Q: The target is an ABM domain-containing protein from Actinomycetota.

Target sequence: MKVGMIAHHYPHASHRKEFVARVHQVAEVFRSTPGCLSAECWQTDDAVTSIVQWESEEAFAASLVAVQAAGLDLAYDEREVRPREIIRLTAA

Starting nanobody, numbered sequentially like the target: QLQLVESGGGLVQAGGSMRLSCAASGTIEDYLVGWHRQAPGKQRELVAKIYKKVTYYDDSVKGRFTISRDNTKNTVYLQMNSLKVEDTAVYYCAASDVDWFVPDYWGQGTQVTVSS

The predicted pose of the binder on its target:
């Protein structure tokens, strides 16, 4: 069953370019794993947003493990105005 | 609020085996759980991860280490075989919920020492 994720980051304005680059790096890792259907990077006025789709829960799990293994700087800290929001999706 | 307690570390001769355990204070079925290690003078590094049926191993341990879980005991294991002196480190259990994949919970660590 197809699954998805929407993730919003809320960086301080001074860190927005850094967060756009970070979200692109994460999207590249997702796209490299089996069963990732798409990984796209978007923005709103105050958020840097990823929208990701996988063909299955197993594909999602593979992407999660790969991102943690990649050693990217994903820590939540003072560079963000408020906690990131992660919304998991299932096909309707 | 999830607490993790490692056990099973100690001294072992090269070529030997050891099993580490990570006991959680609550259900871990939906958590990304894994083992990290930190050797003296080095940065902490990921060793193995497990989420549902999916596992990951660092290339340096692939084929020698096995991560597994027992959801009825809320415990994750690391079976370490063919141990090398280079495997000497403090081993930390870590768990995260599945948002942004950053570990939110860490154990206190258990020392593994491999002697030649």
């Amino acid at each position: 069953m197809k699954v998805g994720m929407i993730a919003h980051h809320y960086p301080h304005a001074s860190h927005r370019k850094e967060f756009v680059a970070r979200v692109h790096q994460v999207a590249e890792v997702f796209r490299s794993t089996p069963g990732c259907l798409s990984a796209e990077c978007w923005q709103t006025d105050d958020a840097v947003t990823s929208i990701v789709q996988w063909e299955s829960e197993e594909a999602f799990a593979a992407s999660l493990v790969a991102v943690q293994a990649a050693g990217l700087d994903l820590a939540y800290d003072e560079r963000e105005v408020r906690p990131r929001e992660i919304i998991r999706l299932t096909a309707a | 609020q999830l607490q993790l307690v490692e056990s099973g570390g100690g001294l072992v001769q090269a070529g030997g085996s050891m099993r580490l355990s990570c006991a959680a204070s609550g259900t871990i079925e939906d958590y990304l759980v894994g083992w990290h290690r930190q050797a003296p003078g080095k940065q902490r590094e990921l060793v193995a991860k497990i989420y549902k049926k999916v596992t990951y191993y660092d290339d340096s341990v692939k084929g020698r280490f096995t991560i597994s879980r027992d959801n009825t005991k809320n415990t994750v294991y690391l079976q370490m075989n063919s141990l090398k002196v280079e495997d000497t480190a403090v081993y930390y259990c870590a768990a995260s919920d599945v948002d942004w994949f950053v570990p939110d919970y860490w154990g206190q660590g258990t020392q593994v020492t491999v002697s030649s």

A: The structures, and every gain, loss or retention of binding, are computed rather than measured.

Q: Take the binder mutant Ser96→Pro + Phe101→Leu, in CDR3. Ser96 hydrogen-bonds to target Gln68, and Phe101 rests against target Phe30 and Val67. Which word fits its predicted binding: stronger or weaker?

A: Weaker, so the starting design remains the baseline. The mutant cannot be placed reliably on the target. Proline would remove the hydrogen bond and constrain the loop, but the two edits' effects are not separated here.

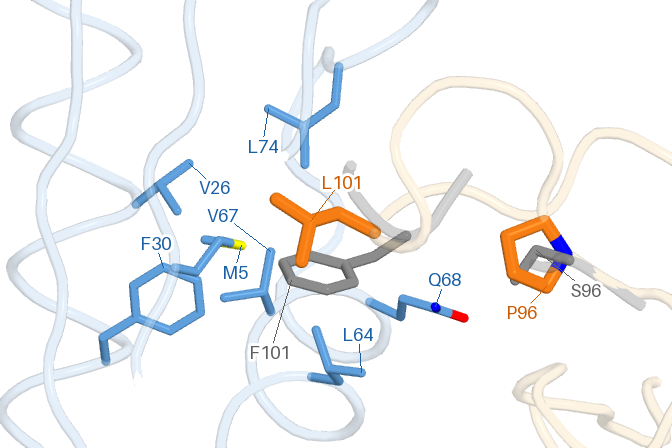
Ser96→Pro + Phe101→Leu near target Phe30, Val67 and Gln68, with old side chains gray, new ones orange and target residues blue. These views use one predicted model apiece and draw its polar contacts as dashes; the description keeps to bonds found in a majority of the models.

Q: Binder Val102 touches target Leu74. How does Val102→Tyr look for binding?

A: Unremarkable, with predicted binding about unchanged, and the baseline stays. Tyrosine lies against target Ala75 instead, apparently trading one nonpolar contact for another of similar worth.

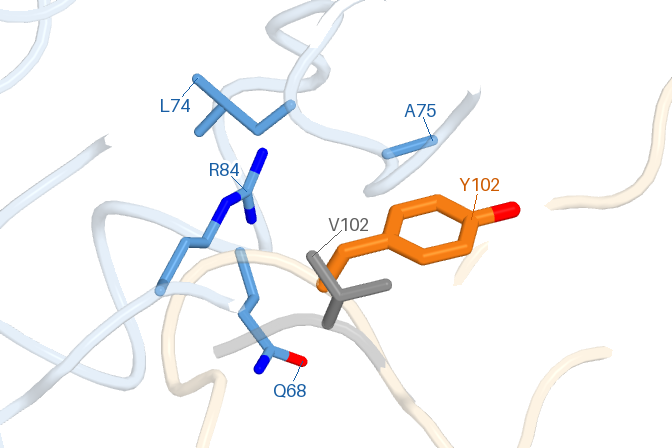
Val102→Tyr beside target Leu74 and Ala75.

Q: In CDR2, Tyr51 hydrogen-bonds to target Glu57 and sits against Phe60, Ala61 and Leu64 on the target's helix. True or false: Tyr51→Phe would cost some binding.

A: False; it is predicted to gain binding and becomes the baseline. Phenylalanine gives up the hydrogen bond but keeps the nonpolar contacts. The ring seems to be what matters, while the hydroxyl may not repay the cost of shedding its water.

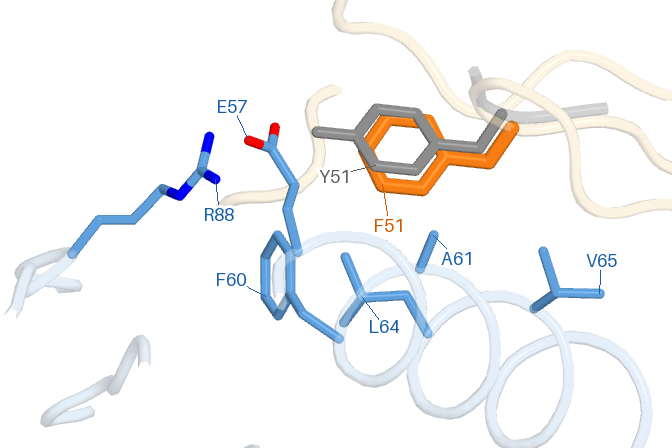
Tyr51→Phe with target Glu57, Phe60, Ala61 and Leu64.

Q: Binder Val33 has no consistent target contact, while Val102 now meets target Leu74 and Ala75. Is the interaction likely to be reinforced by Val33→Met + Val102→Asp?

A: No, the prediction is that it is undermined, so neither edit is kept. Met33 also lacks a steady partner, and Asp102 only grazes Leu74 and Ala75. Binder Lys49 picks up target Val65, while binder Val54 loses target Ala62 and Val65. A charge beside a nonpolar patch is a plausible cause, though methionine could also disturb the nanobody's fold.

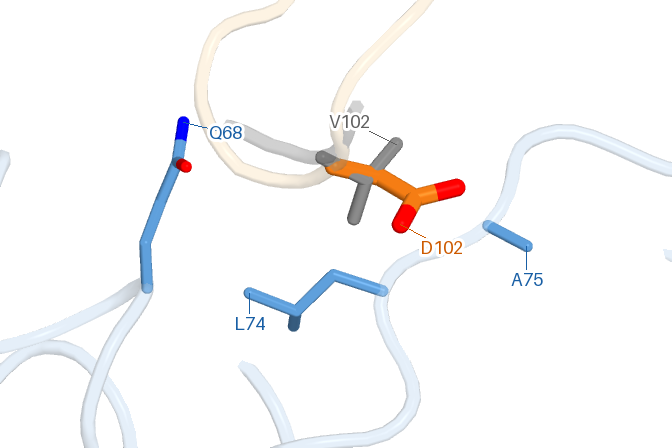
Val102→Asp next to target Leu74 and Ala75.

Q: Leu32, in CDR1, contacts target Leu64, Val65 and Gln68, and binder Phe51 covers target Phe60, Ala61 and Leu64. What would you expect Leu32→Ser + Phe51→Met to do to binding?

A: I would expect it to weaken binding greatly, and the baseline stands. No dependable bound arrangement emerges. Losing both the leucine and the flat ring probably strips hydrophobic cover from the helix, though neither edit can be blamed alone.

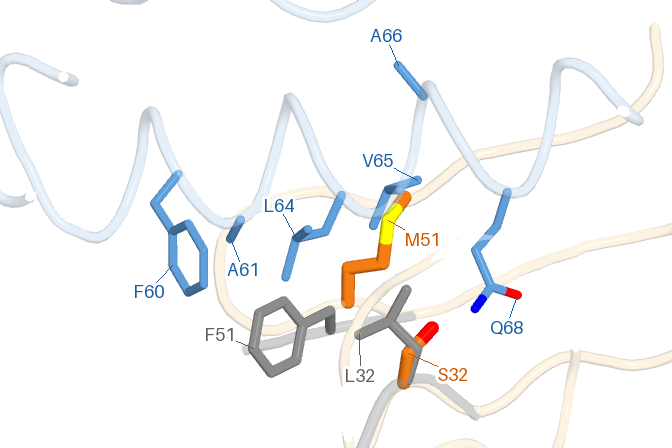
Leu32→Ser + Phe51→Met laid onto the baseline's pose, by target Phe60, Leu64, Val65 and Gln68.

Q: Binder Tyr56 leans on target Val65 and Ala69. Judge the Tyr56→Thr mutant: does binding drop?

A: Yes, modelled binding drops, so tyrosine stays. Threonine keeps Val65 but loses Ala69, probably because it is too short. Binder Val54 also loses Val65, although binder Phe101 gains target Val67.

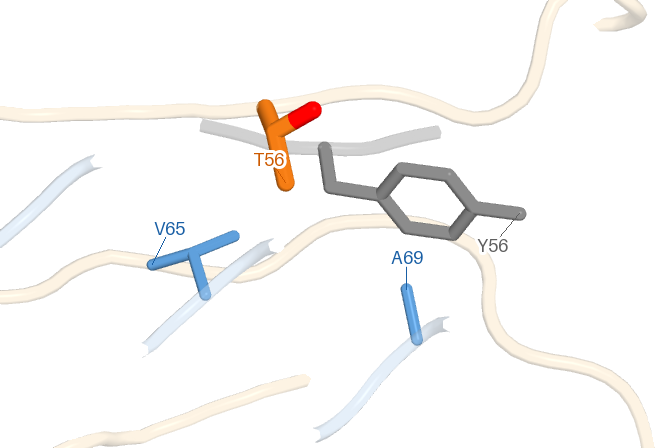
Tyr56→Thr facing target Val65 and Ala69.

Q: Binder Lys52 touches target Ala61, and Val54 touches target Ala61, Ala62 and Val65. Pick the word for binding with Lys52→Arg + Val54→Ala: stronger or weaker?

A: Stronger, by prediction, and both edits enter the baseline. Arg52 forms a salt bridge with target Glu57, though it also approaches the like-charged target Arg88. Ala54 keeps Ala61 and Ala62, while both it and binder Tyr56 lose Val65. The gain may come from the charge pair, an easier fit against the helix, or both.

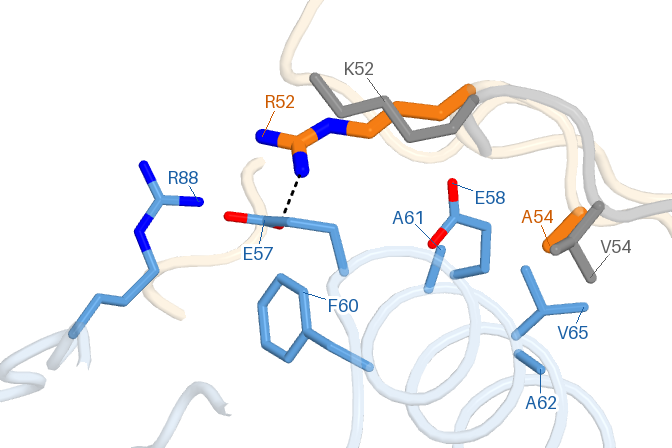
Lys52→Arg + Val54→Ala among target Glu57, Ala61, Ala62 and Arg88.

Q: With binder Ala54 against target Ala61 and Ala62, how does Ala54→Gly look?

A: Poor; computed binding deteriorates sharply, and alanine is retained. The mutant's position on the target is uncertain. Glycine removes the methyl group facing the helix and may also make CDR2 too flexible.

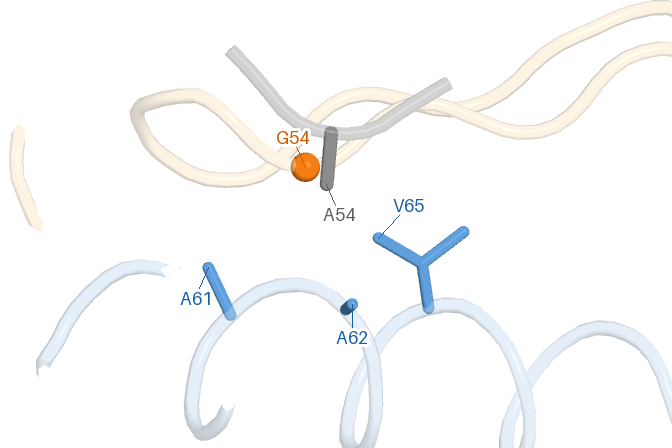
Ala54→Gly opposite target Ala61, Ala62 and Val65.

Q: Binder Leu32 still contacts target Leu64, Val65 and Gln68, and Phe51 still contacts target Phe60, Ala61 and Leu64. True or false: Leu32→Ser + Phe51→Met would cost this baseline some binding.

A: True, a large loss is predicted, again without a trustworthy bound structure, and the pair is discarded. Arg52 and Ala54 apparently cannot make up for poorer hydrophobic packing.

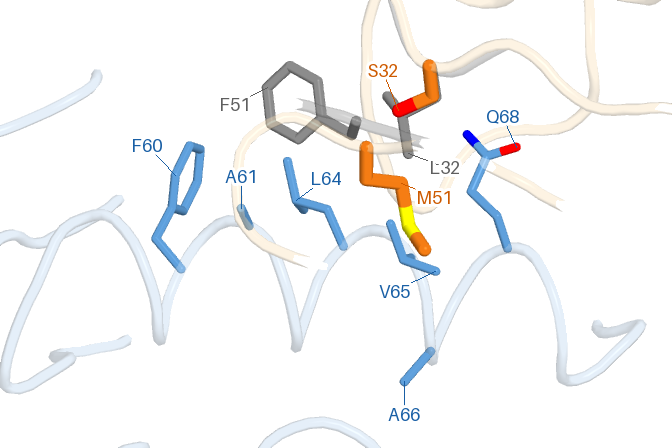
Leu32→Ser + Phe51→Met superimposed on the baseline's pose, near target Phe60, Ala61, Leu64 and Val65.

Q: In this baseline, binder Phe101 lies against target Ile86. Is Phe101→Asp likely to reinforce the interaction?

A: No, it is expected to stay much as it is, and the baseline keeps phenylalanine. Asp101 finds no lasting contact, but binder Trp100 gains target Leu64 and Leu74, and binder Ala54 gains target Val65. The loop may compensate by rearranging.

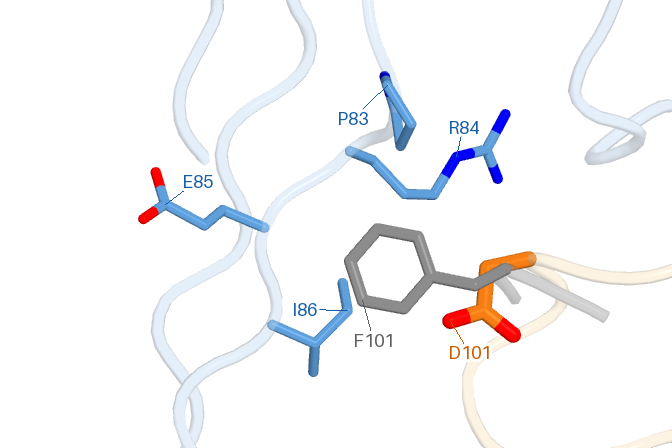
Phe101→Asp near target Arg84, Glu85 and Ile86.

Q: Binder Tyr56 touches target Ala69, and Phe101 touches target Ile86. What, if anything, should Tyr56→Leu + Phe101→Ile do to binding?

A: Weaken it, according to the prediction, so both are dropped. Leu56 meets target Val65 and Ala69, while Ile101 just brushes target Tyr76. Binder Asp99 gains a salt bridge to target Arg88, and binder Trp100 gains target Leu64 and Val67. These contacts do not explain the loss, though the threonine mutant also suggests that Tyr56 is worth keeping.

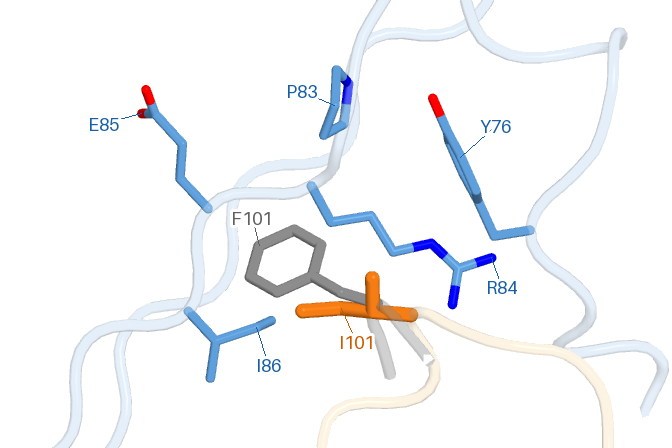
Phe101→Ile with target Tyr76, Arg84 and Ile86.

Q: Binder Phe51 covers target Phe60, Ala61 and Leu64, whereas Asp99 only skims target Ile86 and Arg88. Judge Phe51→Asn + Asp99→Ser: does binding drop?

A: Yes, it drops steeply in the prediction, leaving the baseline unchanged. No convincing bound structure is found. A small polar amide replacing the ring on a hydrophobic patch is the likelier cause, but Ser99 may contribute.

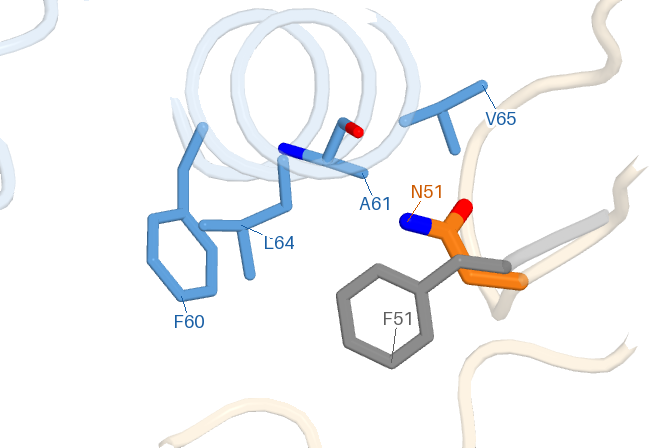
Phe51→Asn laid onto the baseline's pose, beside target Phe60, Ala61 and Leu64.

Q: Binder Phe101 contacts target Ile86, and Asp104 has no regular partner on the target. Is binding stronger or weaker with Phe101→Leu + Asp104→Tyr?

A: Neither; it is computed to be about equal, and the edits are not adopted. Leu101 meets target Leu74, Tyr104 makes no stable contact, and binder Ala54 gains target Val65. Position 101 again seems tolerant, which hints that proline was the problem in the first mutant, albeit on a different baseline.

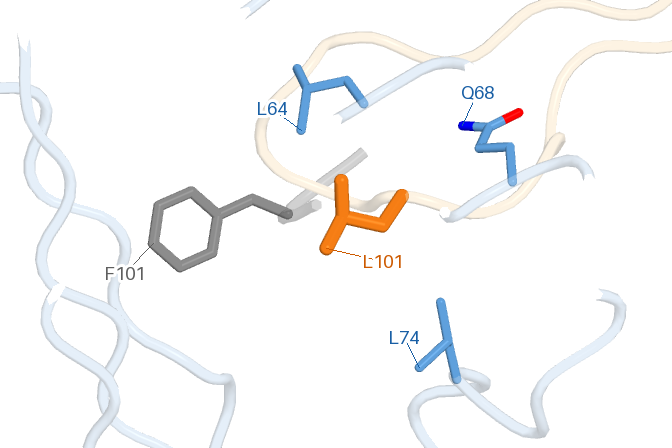
Phe101→Leu near target Leu64, Gln68 and Leu74, with the old binder laid onto the new pose.

Q: Binder Ala54 sits against target Ala61 and Ala62. How does Ala54→Ile look for binding?

A: Poor; predicted binding deteriorates badly, so alanine stays. Isoleucine keeps both contacts and adds target Glu58, while binder Phe101 loses target Ile86. A site that accommodated valine may be too tight for isoleucine, shifting the binder. Touching more residues need not mean fitting better.

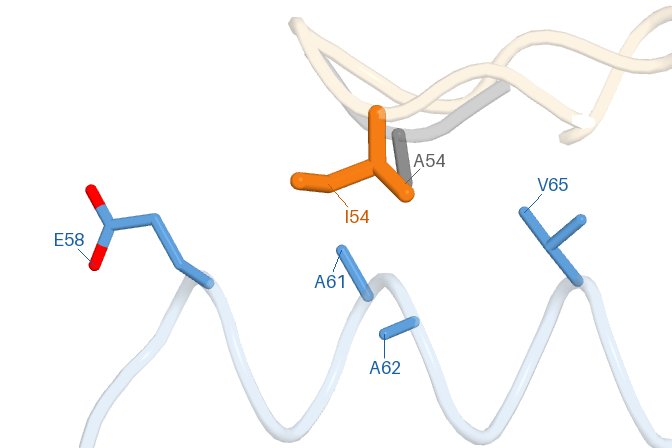
Ala54→Ile against target Glu58, Ala61 and Ala62.

Q: Binder Trp100 makes only glancing contact with target Arg84. True or false: Trp100→Thr would cost some binding.

A: False; modelled binding improves, and Thr100 joins the baseline. It lightly brushes target Leu74 and Arg84, and binder Ala54 gains target Val65. The contacts offer little explanation, but perhaps the loop settles more easily without a bulky, underused ring.

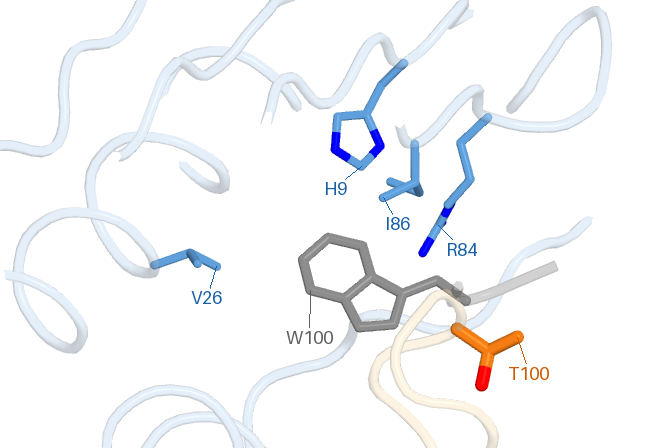
Trp100→Thr with target Arg84 and Ile86.

Q: Binder Leu32 contacts target Leu64, Val65 and Gln68, and binder Ser96 hydrogen-bonds to that same Gln68. Is Leu32→Val + Ser96→Phe likely to reinforce the interaction?

A: Yes, reinforcement is predicted, and this mutant becomes the baseline. Val32 keeps Leu64 and Gln68, while Phe96 lies across Gln68 and target Leu74. Binder Asp30 and Asp99 gain salt bridges to target Arg88, and binder Phe101 gains a backbone hydrogen bond to target Arg84.

In exchange, binder Lys49 loses its hydrogen bond to Gln68, and binder Ala54 and Asp99 lose target Ala62 and Ile86, respectively. The smaller valine may make room for the ring, but the credit belongs to the pair.

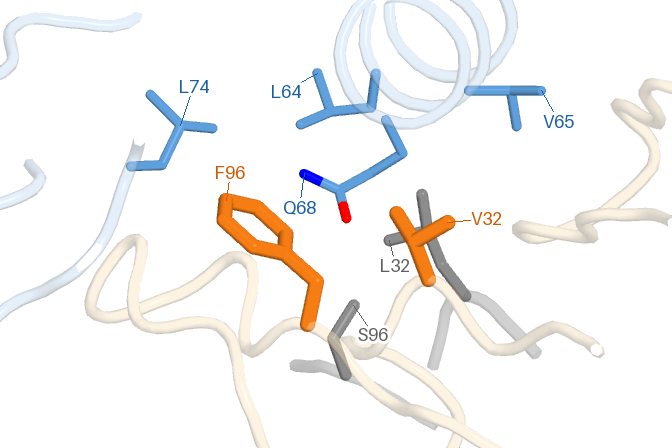
Leu32→Val + Ser96→Phe around target Leu64, Gln68 and Leu74.

Q: With binder Phe96 spanning target Gln68 and Leu74, what would you expect from Phe96→Leu?

A: I would expect much weaker binding, so phenylalanine remains. Leucine keeps Gln68 but misses Leu74. Binder Pro103 also loses target Leu74 and Ala75, although binder Ala54 regains target Ala62. The ring's reach probably helps hold CDR3 against this target loop.

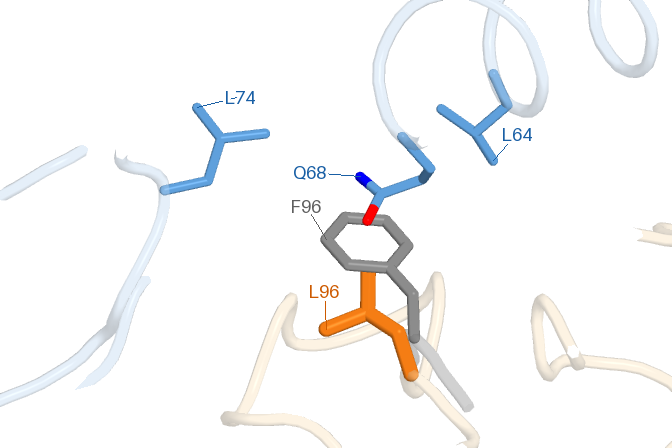
Phe96→Leu beside target Gln68 and Leu74.

Q: Which design comes out best overall?

A: The one carrying Leu32→Val + Tyr51→Phe + Lys52→Arg + Val54→Ala + Ser96→Phe + Trp100→Thr. It is predicted to bind far better than the start, with a confidently modelled interface.

Final sequence: QLQLVESGGGLVQAGGSMRLSCAASGTIEDYVVGWHRQAPGKQRELVAKIFRKATYYDDSVKGRFTISRDNTKNTVYLQMNSLKVEDTAVYYCAAFDVDTFVPDYWGQGTQVTVSS

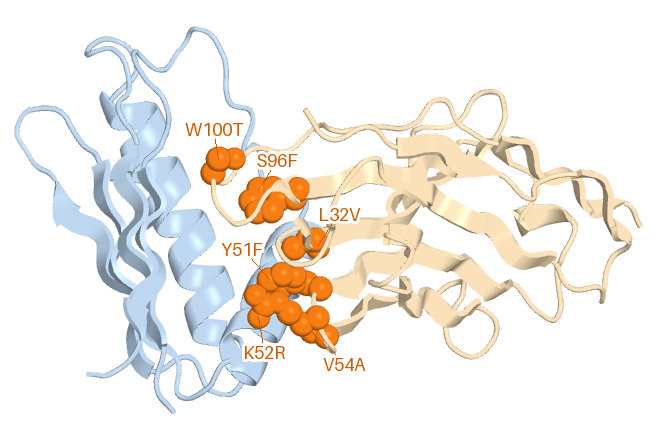
The whole final complex, with the target pale blue, the binder pale orange and side chains that differ from the start as orange spheres.

Q: What does this target want from a binder?

A: The predictions favor well-fitted nonpolar cover along the target's helix from Phe60 to Ala69. On the binder, that means phenylalanine at 51, tyrosine at 56 and an aliphatic residue such as valine at 32. Alanine suits position 54, where glycine and isoleucine both fare far worse. Phenylalanine at 96 links target Gln68 to the loop residue Leu74, with binder Pro103 alongside.

Around this core, the favored design pairs binder Arg52 with target Glu57, and binder Asp30 and Asp99 with target Arg88, though no mutant isolates these salt bridges. Binder position 100 does better with threonine than tryptophan, and 101 is fairly tolerant on an earlier baseline, although in the final design its ring meets target Met5, Leu64 and Ile86.

The predictions argue against giving up the binder's rings at 56 and 96. On the less direct evidence of paired edits, they also discourage losing the ring at 51, or putting serine at 32, proline at 96 or aspartate at 102.